The target is the Cys-tRNA(Pro)/Cys-tRNA(Cys) deacylase from Bacillota.

Target sequence: MQKTNAMRFLDDLDINYDILEYNASDGKIDGISVAEKIGYSLDMVYKTLVLKGENIFVCIVPVQEEIDLKAMAKAIKEKKVEMIHVKDILTLTGYVRGGCSPFAMKKKYPTYIQEDIILQDEIIVSGGKIGMQIKLKVEDFLKVSEAQIVDVISK

Starting minibinder sequence: MSKREKFIEELDKSLREEYGKQGLDRAIDFIIKTLRNAKSKEEFDKIARRVLLLYGKELVEEYLNQ

Predicted structure:
């Protein structure tokens, strides 16, 4: 198996993770479909969003949830934030849409994660390519991601 | 007052002193509520360890090492 940048990053830090592959040939690669295909709870599967306020930042939220942009702006003390356009994801992160891992992006961006993560023992995120998720301990994720928790999902 | 409740009160105060004016009050509220609602010592200690990883508070490390 050819390793992604996210996998190399975790390997270099001696972090254990499981690889969870799914069939993407049907075009169903949204987070809810992915959770169903890999057979894990929606509470464990998180999507990586790239946003812009004054600068680029990353927010990691459960795949079933929608980010509340007003709450996000308030949480980071900015007047307004917006989603990065899909066409810019590859340039900013080094990953394609549907394969965007929170690990080993081209640049280190301020990173936030929905607070619900402290209730989970493991987290599942993109492994850095379409068709592959990785599962790792939340404590390992918190240690290496340097993420700050926020409450930014829509009710 | 129990050792657990004293720890929660000290953590609440410590987090608010350092982060309260930075717009993180909701995150602190969530942490404190989650610790108070823990159903077992095992669950409580898991949450506390995650708080230690997020914020690096020495008082959390001291609590966990008792």
């Amino acid at each position: 198996m050819q390793k992604t940048n996210a996998m190399r990053f975790l390997d270099d830090l001696d972090i254990n993770y499981d690889i969870l592959e799914y069939n993407a040939s049907d075009g169903k690669i949204d987070g809810i479909s992915v959770a169903e295909k890999i057979g894990y709870s929606l509470d464990m599967v998180y999507k990586t969003l790239v946003l812009k306020g004054e600068n680029i930042f990353v927010c990691i939220v459960p795949v079933q949830e929608e980010i509340d942009l007003k709450a996000m702006a308030k949480a980071i003390k900015e007047k307004k934030v917006e989603m990065i356009h899909v066409k810019d994801i590859l340039t900013l992160t080094g990953y394609v849409r549907g394969g965007c891992s929170p690990f080993a992006m081209k640049k280190k961006y301020p990173t936030y994660i929905q607070e619900d993560i402290i209730l989970q023992d493991e987290i599942i995120v993109s492994g850095g390519k379409i068709g592959m998720q990785i599962k790792l301990k939340v404590e390992d994720f918190l240690k290496v991601s340097e993420a700050q928790i926020v409450d930014v999902i829509s009710k | 007052m129990s050792k657990r409740e004293k720890f929660i009160e000290e953590l609440d105060k410590s987090l608010r002193e350092e982060y309260g004016k930075q717009g993180l009050d909701r995150a602190i509220d969530f942490i404190i509520k989650t610790l108070r609602n823990a159903k077992s010592k095992e669950e409580f200690d898991k949450i506390a360890r995650r708080v230690l990883l997020l914020y690096g508070k020495e008082l959390v490390e001291e609590y966990l090492n008792q």

Every structure and binding effect we discuss is computed, not measured.

## Mutant 1: T34S

We begin in the binder's second helix, where T34 rests against target I118. Placed in the starting design, T34S leaves predicted binding about where it was. Serine only grazes target I118 and L119, so threonine's methyl group seems dispensable. The starting design remains the parent.

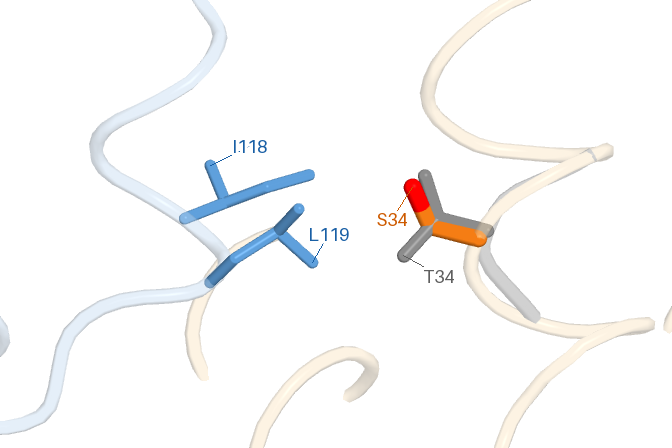
T34S near target I118 and L119, with the old side chain gray, the new one orange and target residues blue. Dashes in these pictures mark polar contacts in a single prediction; only those that persist from model to model count as bonds in the text.

## Mutant 2: R50E

R50, in the third helix, forms salt bridges with target D121 and E139, hydrogen-bonds to the backbone of I118 and Q120, and leans on I118 and L142. The computed verdict on R50E is strongly destabilizing for binding. No reliable complex emerges, probably because the target's acidic residues repel glutamate.

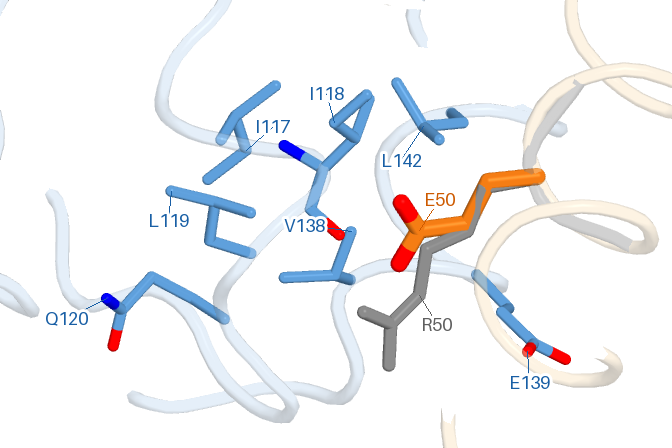
R50E overlaid on the parent's pose, near target I118, Q120, E139 and L142.

## Mutant 3: L54I

Further along that helix, L54 lies against target L142 and I149. With L54I, the target is expected to find an essentially unchanged partner. Isoleucine touches the same residues, suggesting that either shape suits this hydrophobic patch, though some contacts elsewhere slip. We keep leucine.

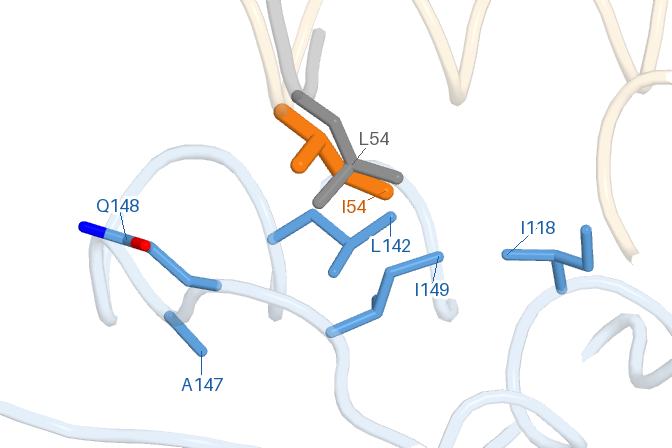
L54I beside target L142 and I149.

## Mutant 4: K46Y

K46, also in the third helix, makes a salt bridge with target D121. K46Y is predicted to lower affinity. Its placement on the target becomes uncertain, plausibly because neutral tyrosine cannot replace the charge pairing.

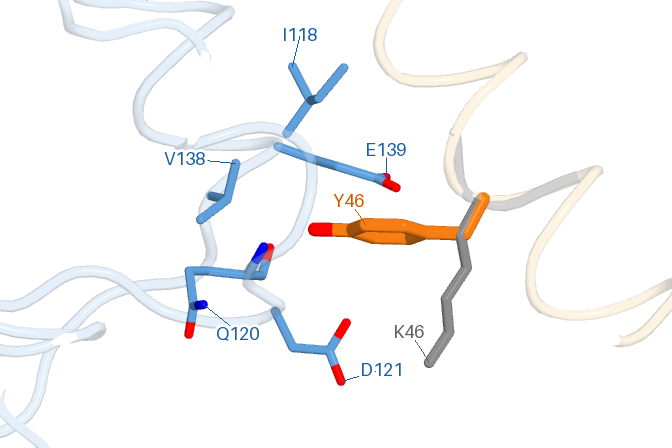
K46Y overlaid on the parent's pose, near target Q120 and D121.

## Mutant 5: R49E

One turn away, R49 lies along target E139 and pairs with its charge. If we introduce R49E, modelled binding weakens sharply. The binder finds no dependable position, likely because an attraction has become a repulsion.

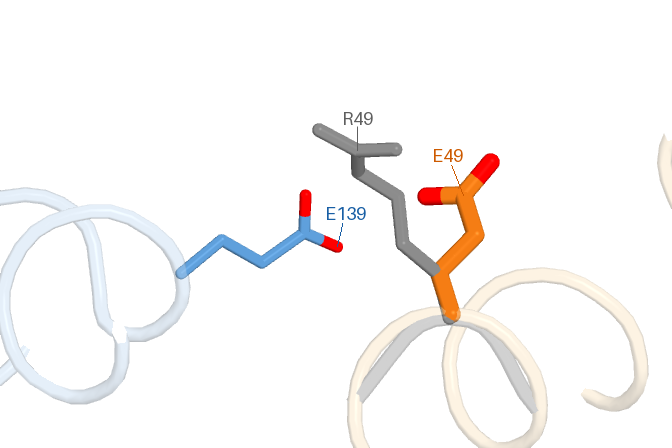
R49E overlaid on the parent's pose, beside target E139.

## Mutant 6: I47P/Y55F

In the third helix, I47 contacts target I118, while Y55 just brushes I149. I47P/Y55F shifts predicted binding very unfavorably. There is no trustworthy pose to inspect. Proline is the natural suspect, since it disrupts helical hydrogen bonding, but we cannot separate the mutations.

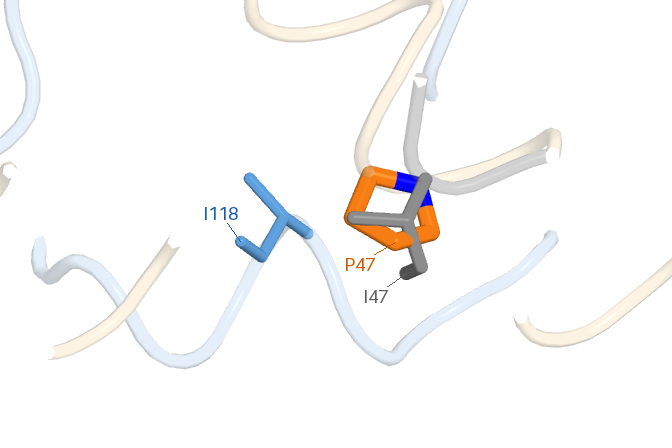
I47P overlaid on the parent's pose, beside target I118.

## Mutant 7: R49Y/L54E

Here we change R49, the partner of target E139, and L54, which covers target L142 and I149. R49Y/L54E is computed to destabilize binding severely. The complex is left ill-defined. Losing a salt bridge or pressing a charge against hydrophobic residues could each explain that.

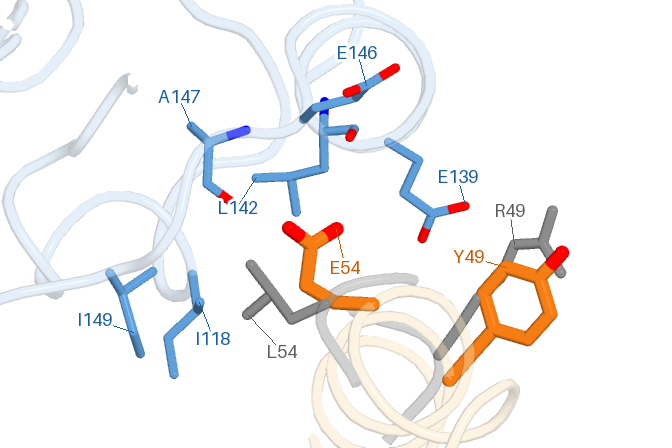
R49Y/L54E overlaid on the parent's pose, near target E139, L142 and I149.

## Mutant 8: R50L

We return to R50, with its salt bridges to target D121 and E139, backbone hydrogen bonds, and contacts with I118 and L142. With R50L, the target is predicted to find a tighter partner. Leucine nestles among target I118, V138, E139 and L142. This largely hydrophobic site apparently prefers a nonpolar occupant, even at the price of arginine's polar bonds. So glutamate's trouble was probably its own charge. R50L becomes the parent.

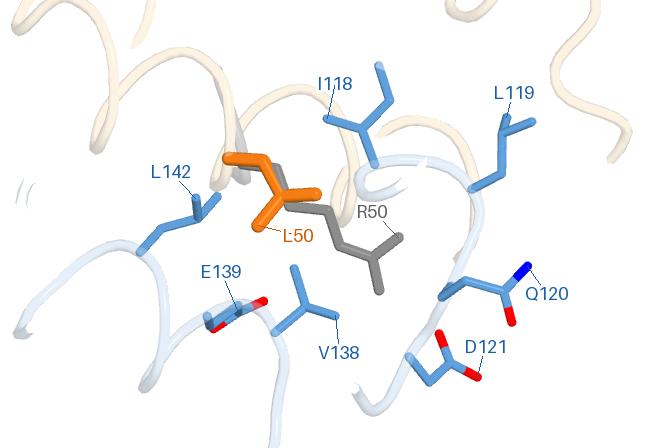
R50L among target I118, V138, E139 and L142.

## Mutant 9: R26K/L53I

R26, in the second helix, pairs with target D151 but sits near the like charge of target K155. L53, in the third, touches target E139 and K143. R26K/L53I comes out as affinity-enhancing in the prediction. Lysine leaves the salt bridge behind and merely skims target E115, while isoleucine adds target L142 to leucine's contacts. Less repulsion or better packing could be responsible, and we carry both mutations forward.

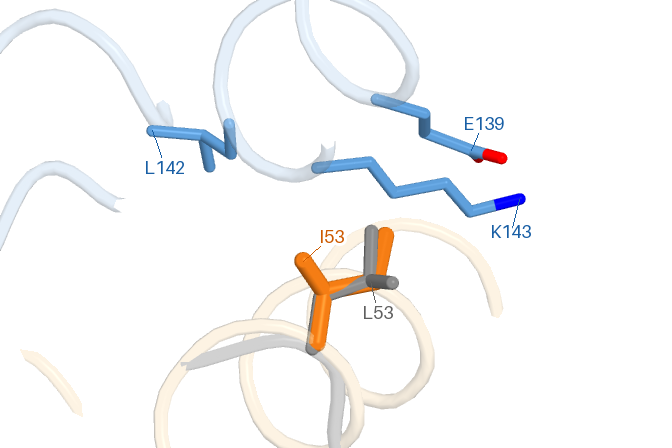
L53I beside target E139, L142 and K143.

## Mutant 10: I53T

The parent's I53 now spans target E139, L142 and K143. With I53T introduced, binding is expected to weaken. Threonine keeps L142 and K143 but loses E139, against which binder R49 also stops packing. A smaller, more polar side chain probably covers this surface less well.

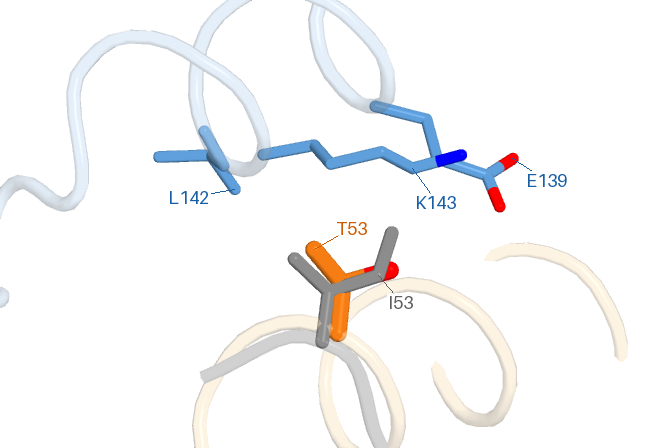
I53T beside target E139, L142 and K143.

## Mutant 11: G23E

G23 sits in a binder loop, making only glancing contact with target K77. G23E moves computed binding in an unfavorable direction. Glutamate reaches target K74, but binder K21 loses its backbone hydrogen bond to K77. The loop may need glycine's flexibility.

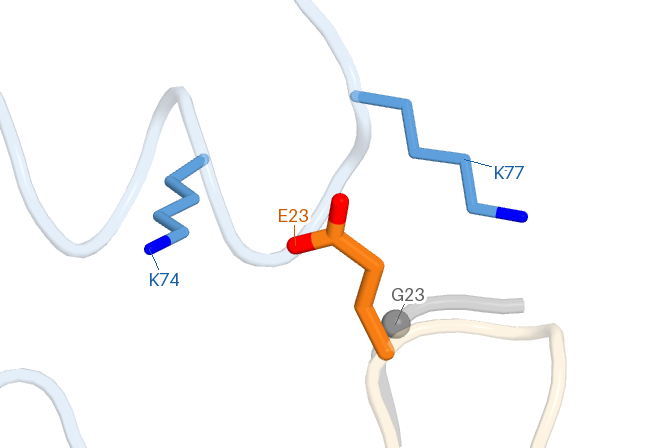
G23E near target K74 and K77.

## Mutant 12: K46P

Back to K46 and its salt bridge with target D121. For K46P, the predicted verdict is heavily destabilizing for binding. No convincing pose remains. Proline removes the charge and probably distorts the helix too.

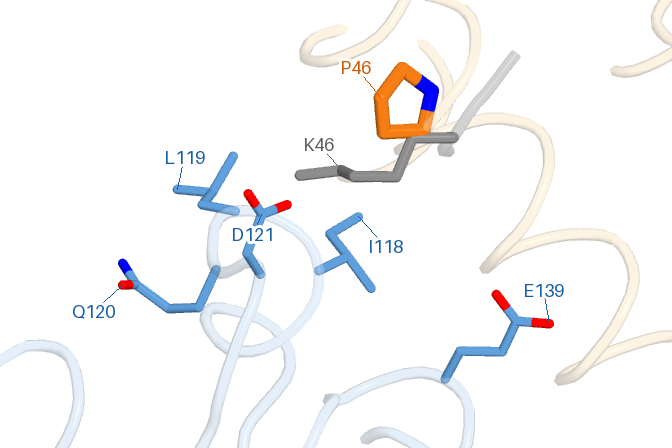
K46P overlaid on the parent's pose, near target Q120 and D121.

## Mutant 13: K46E

The same lysine, paired with target D121, now becomes glutamate. With K46E, the target is expected to find a far looser partner. The docking is unreliable, as we might expect when acid faces acid. All the replacements so far point to a need for positive charge here.

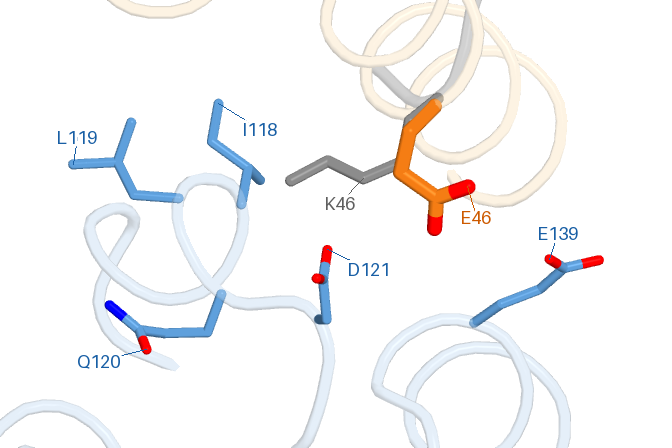
K46E overlaid on the parent's pose, near target D121 and E139.

## Mutant 14: T34S

T34 still rests on target I118, and we try T34S in the current parent. This time it is predicted to enhance affinity. Serine again only grazes target I118 and L119. However, binder K46 gains a hydrogen bond to the backbone of target Q120, and binder Q22 takes over from K21 in backbone bonding to target K77. Perhaps the smaller residue lets this altered interface settle differently. T34S joins the parent.

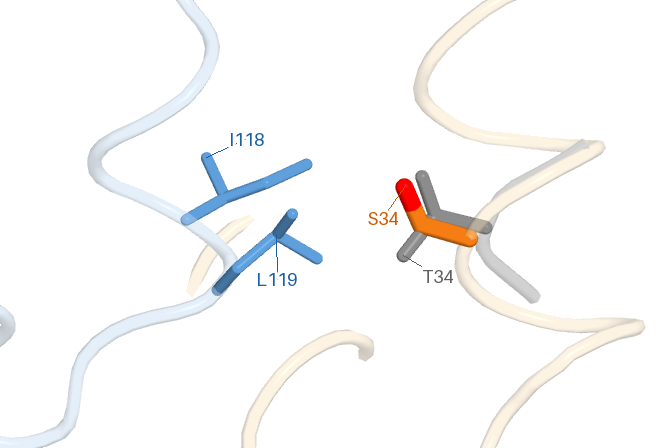
T34S in the updated parent, near target I118 and L119.

## Mutant 15: R36K

R36, in the second helix, has no lasting contact with the target. If R36K is introduced, modelled binding improves. Lysine makes no lasting contact either, so the interface offers no explanation. We carry R36K forward.

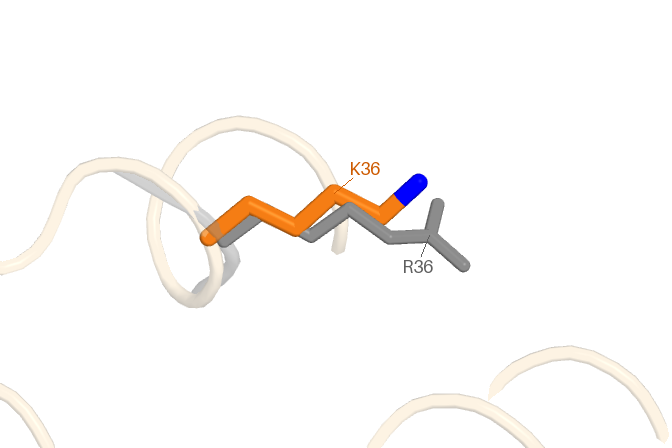
R36K, with no target residue close enough to draw.

## Mutant 16: I53K

We revisit I53, lying across target E139, L142 and K143. I53K shifts predicted binding steeply for the worse. The binder has no well-supported pose. Although lysine could pair with target E139, it would likely bring its charge too near K143 and hydrophobic L142.

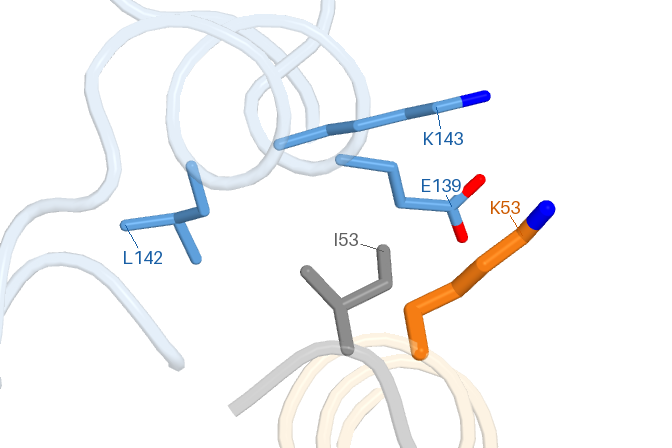
I53K overlaid on the parent's pose, beside target E139, L142 and K143.

## Mutant 17: S34T/R49P

S34 lightly touches target I118 and L119, and R49 holds its salt bridge to target E139. S34T/R49P is computed to be greatly destabilizing for binding. No credible complex forms. Threonine was tolerated earlier, so suspicion falls on proline, which removes the charge and may kink the helix, but neither mutation is isolated here.

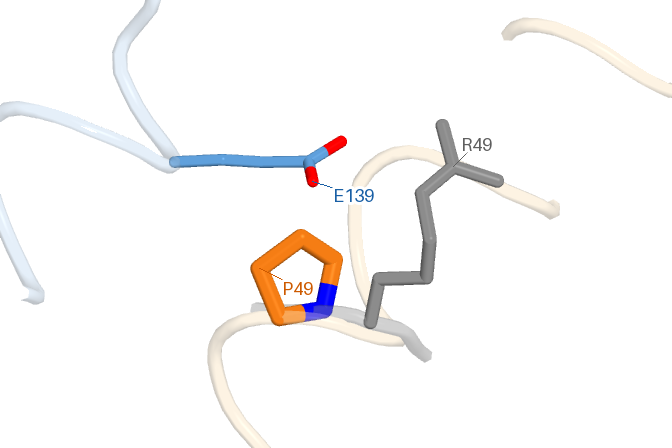
R49P overlaid on the parent's pose, beside target E139.

## Mutant 18: L54A

L54 still bridges target L142 and I149. With L54A, the target is predicted to find a looser partner. Alanine retains I149 but cannot reach L142, and binder I31 loses target I149. New contacts, including binder L24 with target A75 and binder K26 with target D151, do not compensate. This patch seems to need hydrophobic bulk.

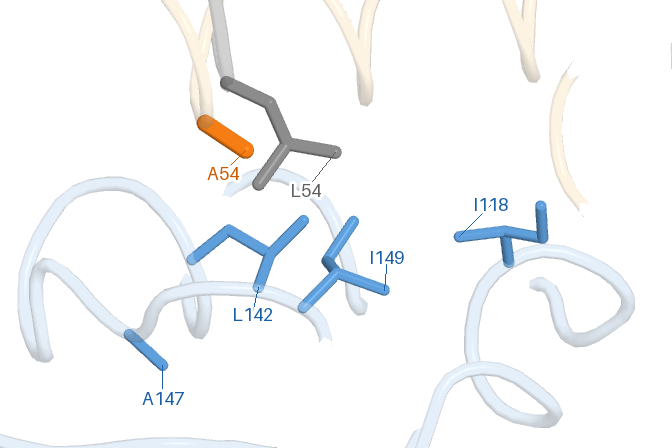
L54A near target L142 and I149.

## What this target wants

The best design is mutant 15, carrying R26K/T34S/R36K/R50L/L53I. Its predicted binding is far better than that of the starting design, and its interface is modelled with confidence.

Final sequence: MSKREKFIEELDKSLREEYGKQGLDKAIDFIIKSLKNAKSKEEFDKIARLVLILYGKELVEEYLNQ

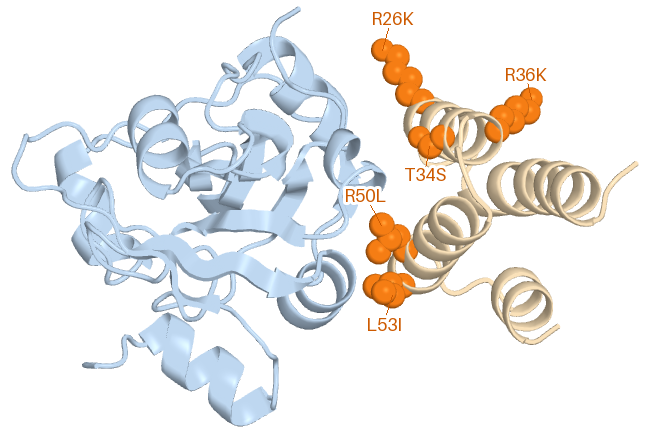
The final complex, with the target pale blue, the binder pale orange and side chains that differ from the start as orange spheres.

The predictions favor a hydrophobic center. Binder L50 fits among target I118, V138 and L142, I53 reaches L142 from the side, and leucine or isoleucine at 54 covers L142 and I149. From the second helix, A27 and I31 meet target I149, and F30 lies across target E115, D116, I118 and L119, though none of these binder positions was varied.

At the edge, they favor positive charges, with binder K46 facing target D121 and binder R49 facing target E139. They also prefer glycine to glutamate at binder position 23, in the loop by target K77, and serine at 34 once the other mutations are in place.

They disfavor glutamate at binder positions 46, 49 and 50, threonine or lysine at 53, alanine at 54, and probably proline in the third helix. Position 50 shows that even a residue rich in salt bridges can be worth replacing when its surroundings are mostly hydrophobic.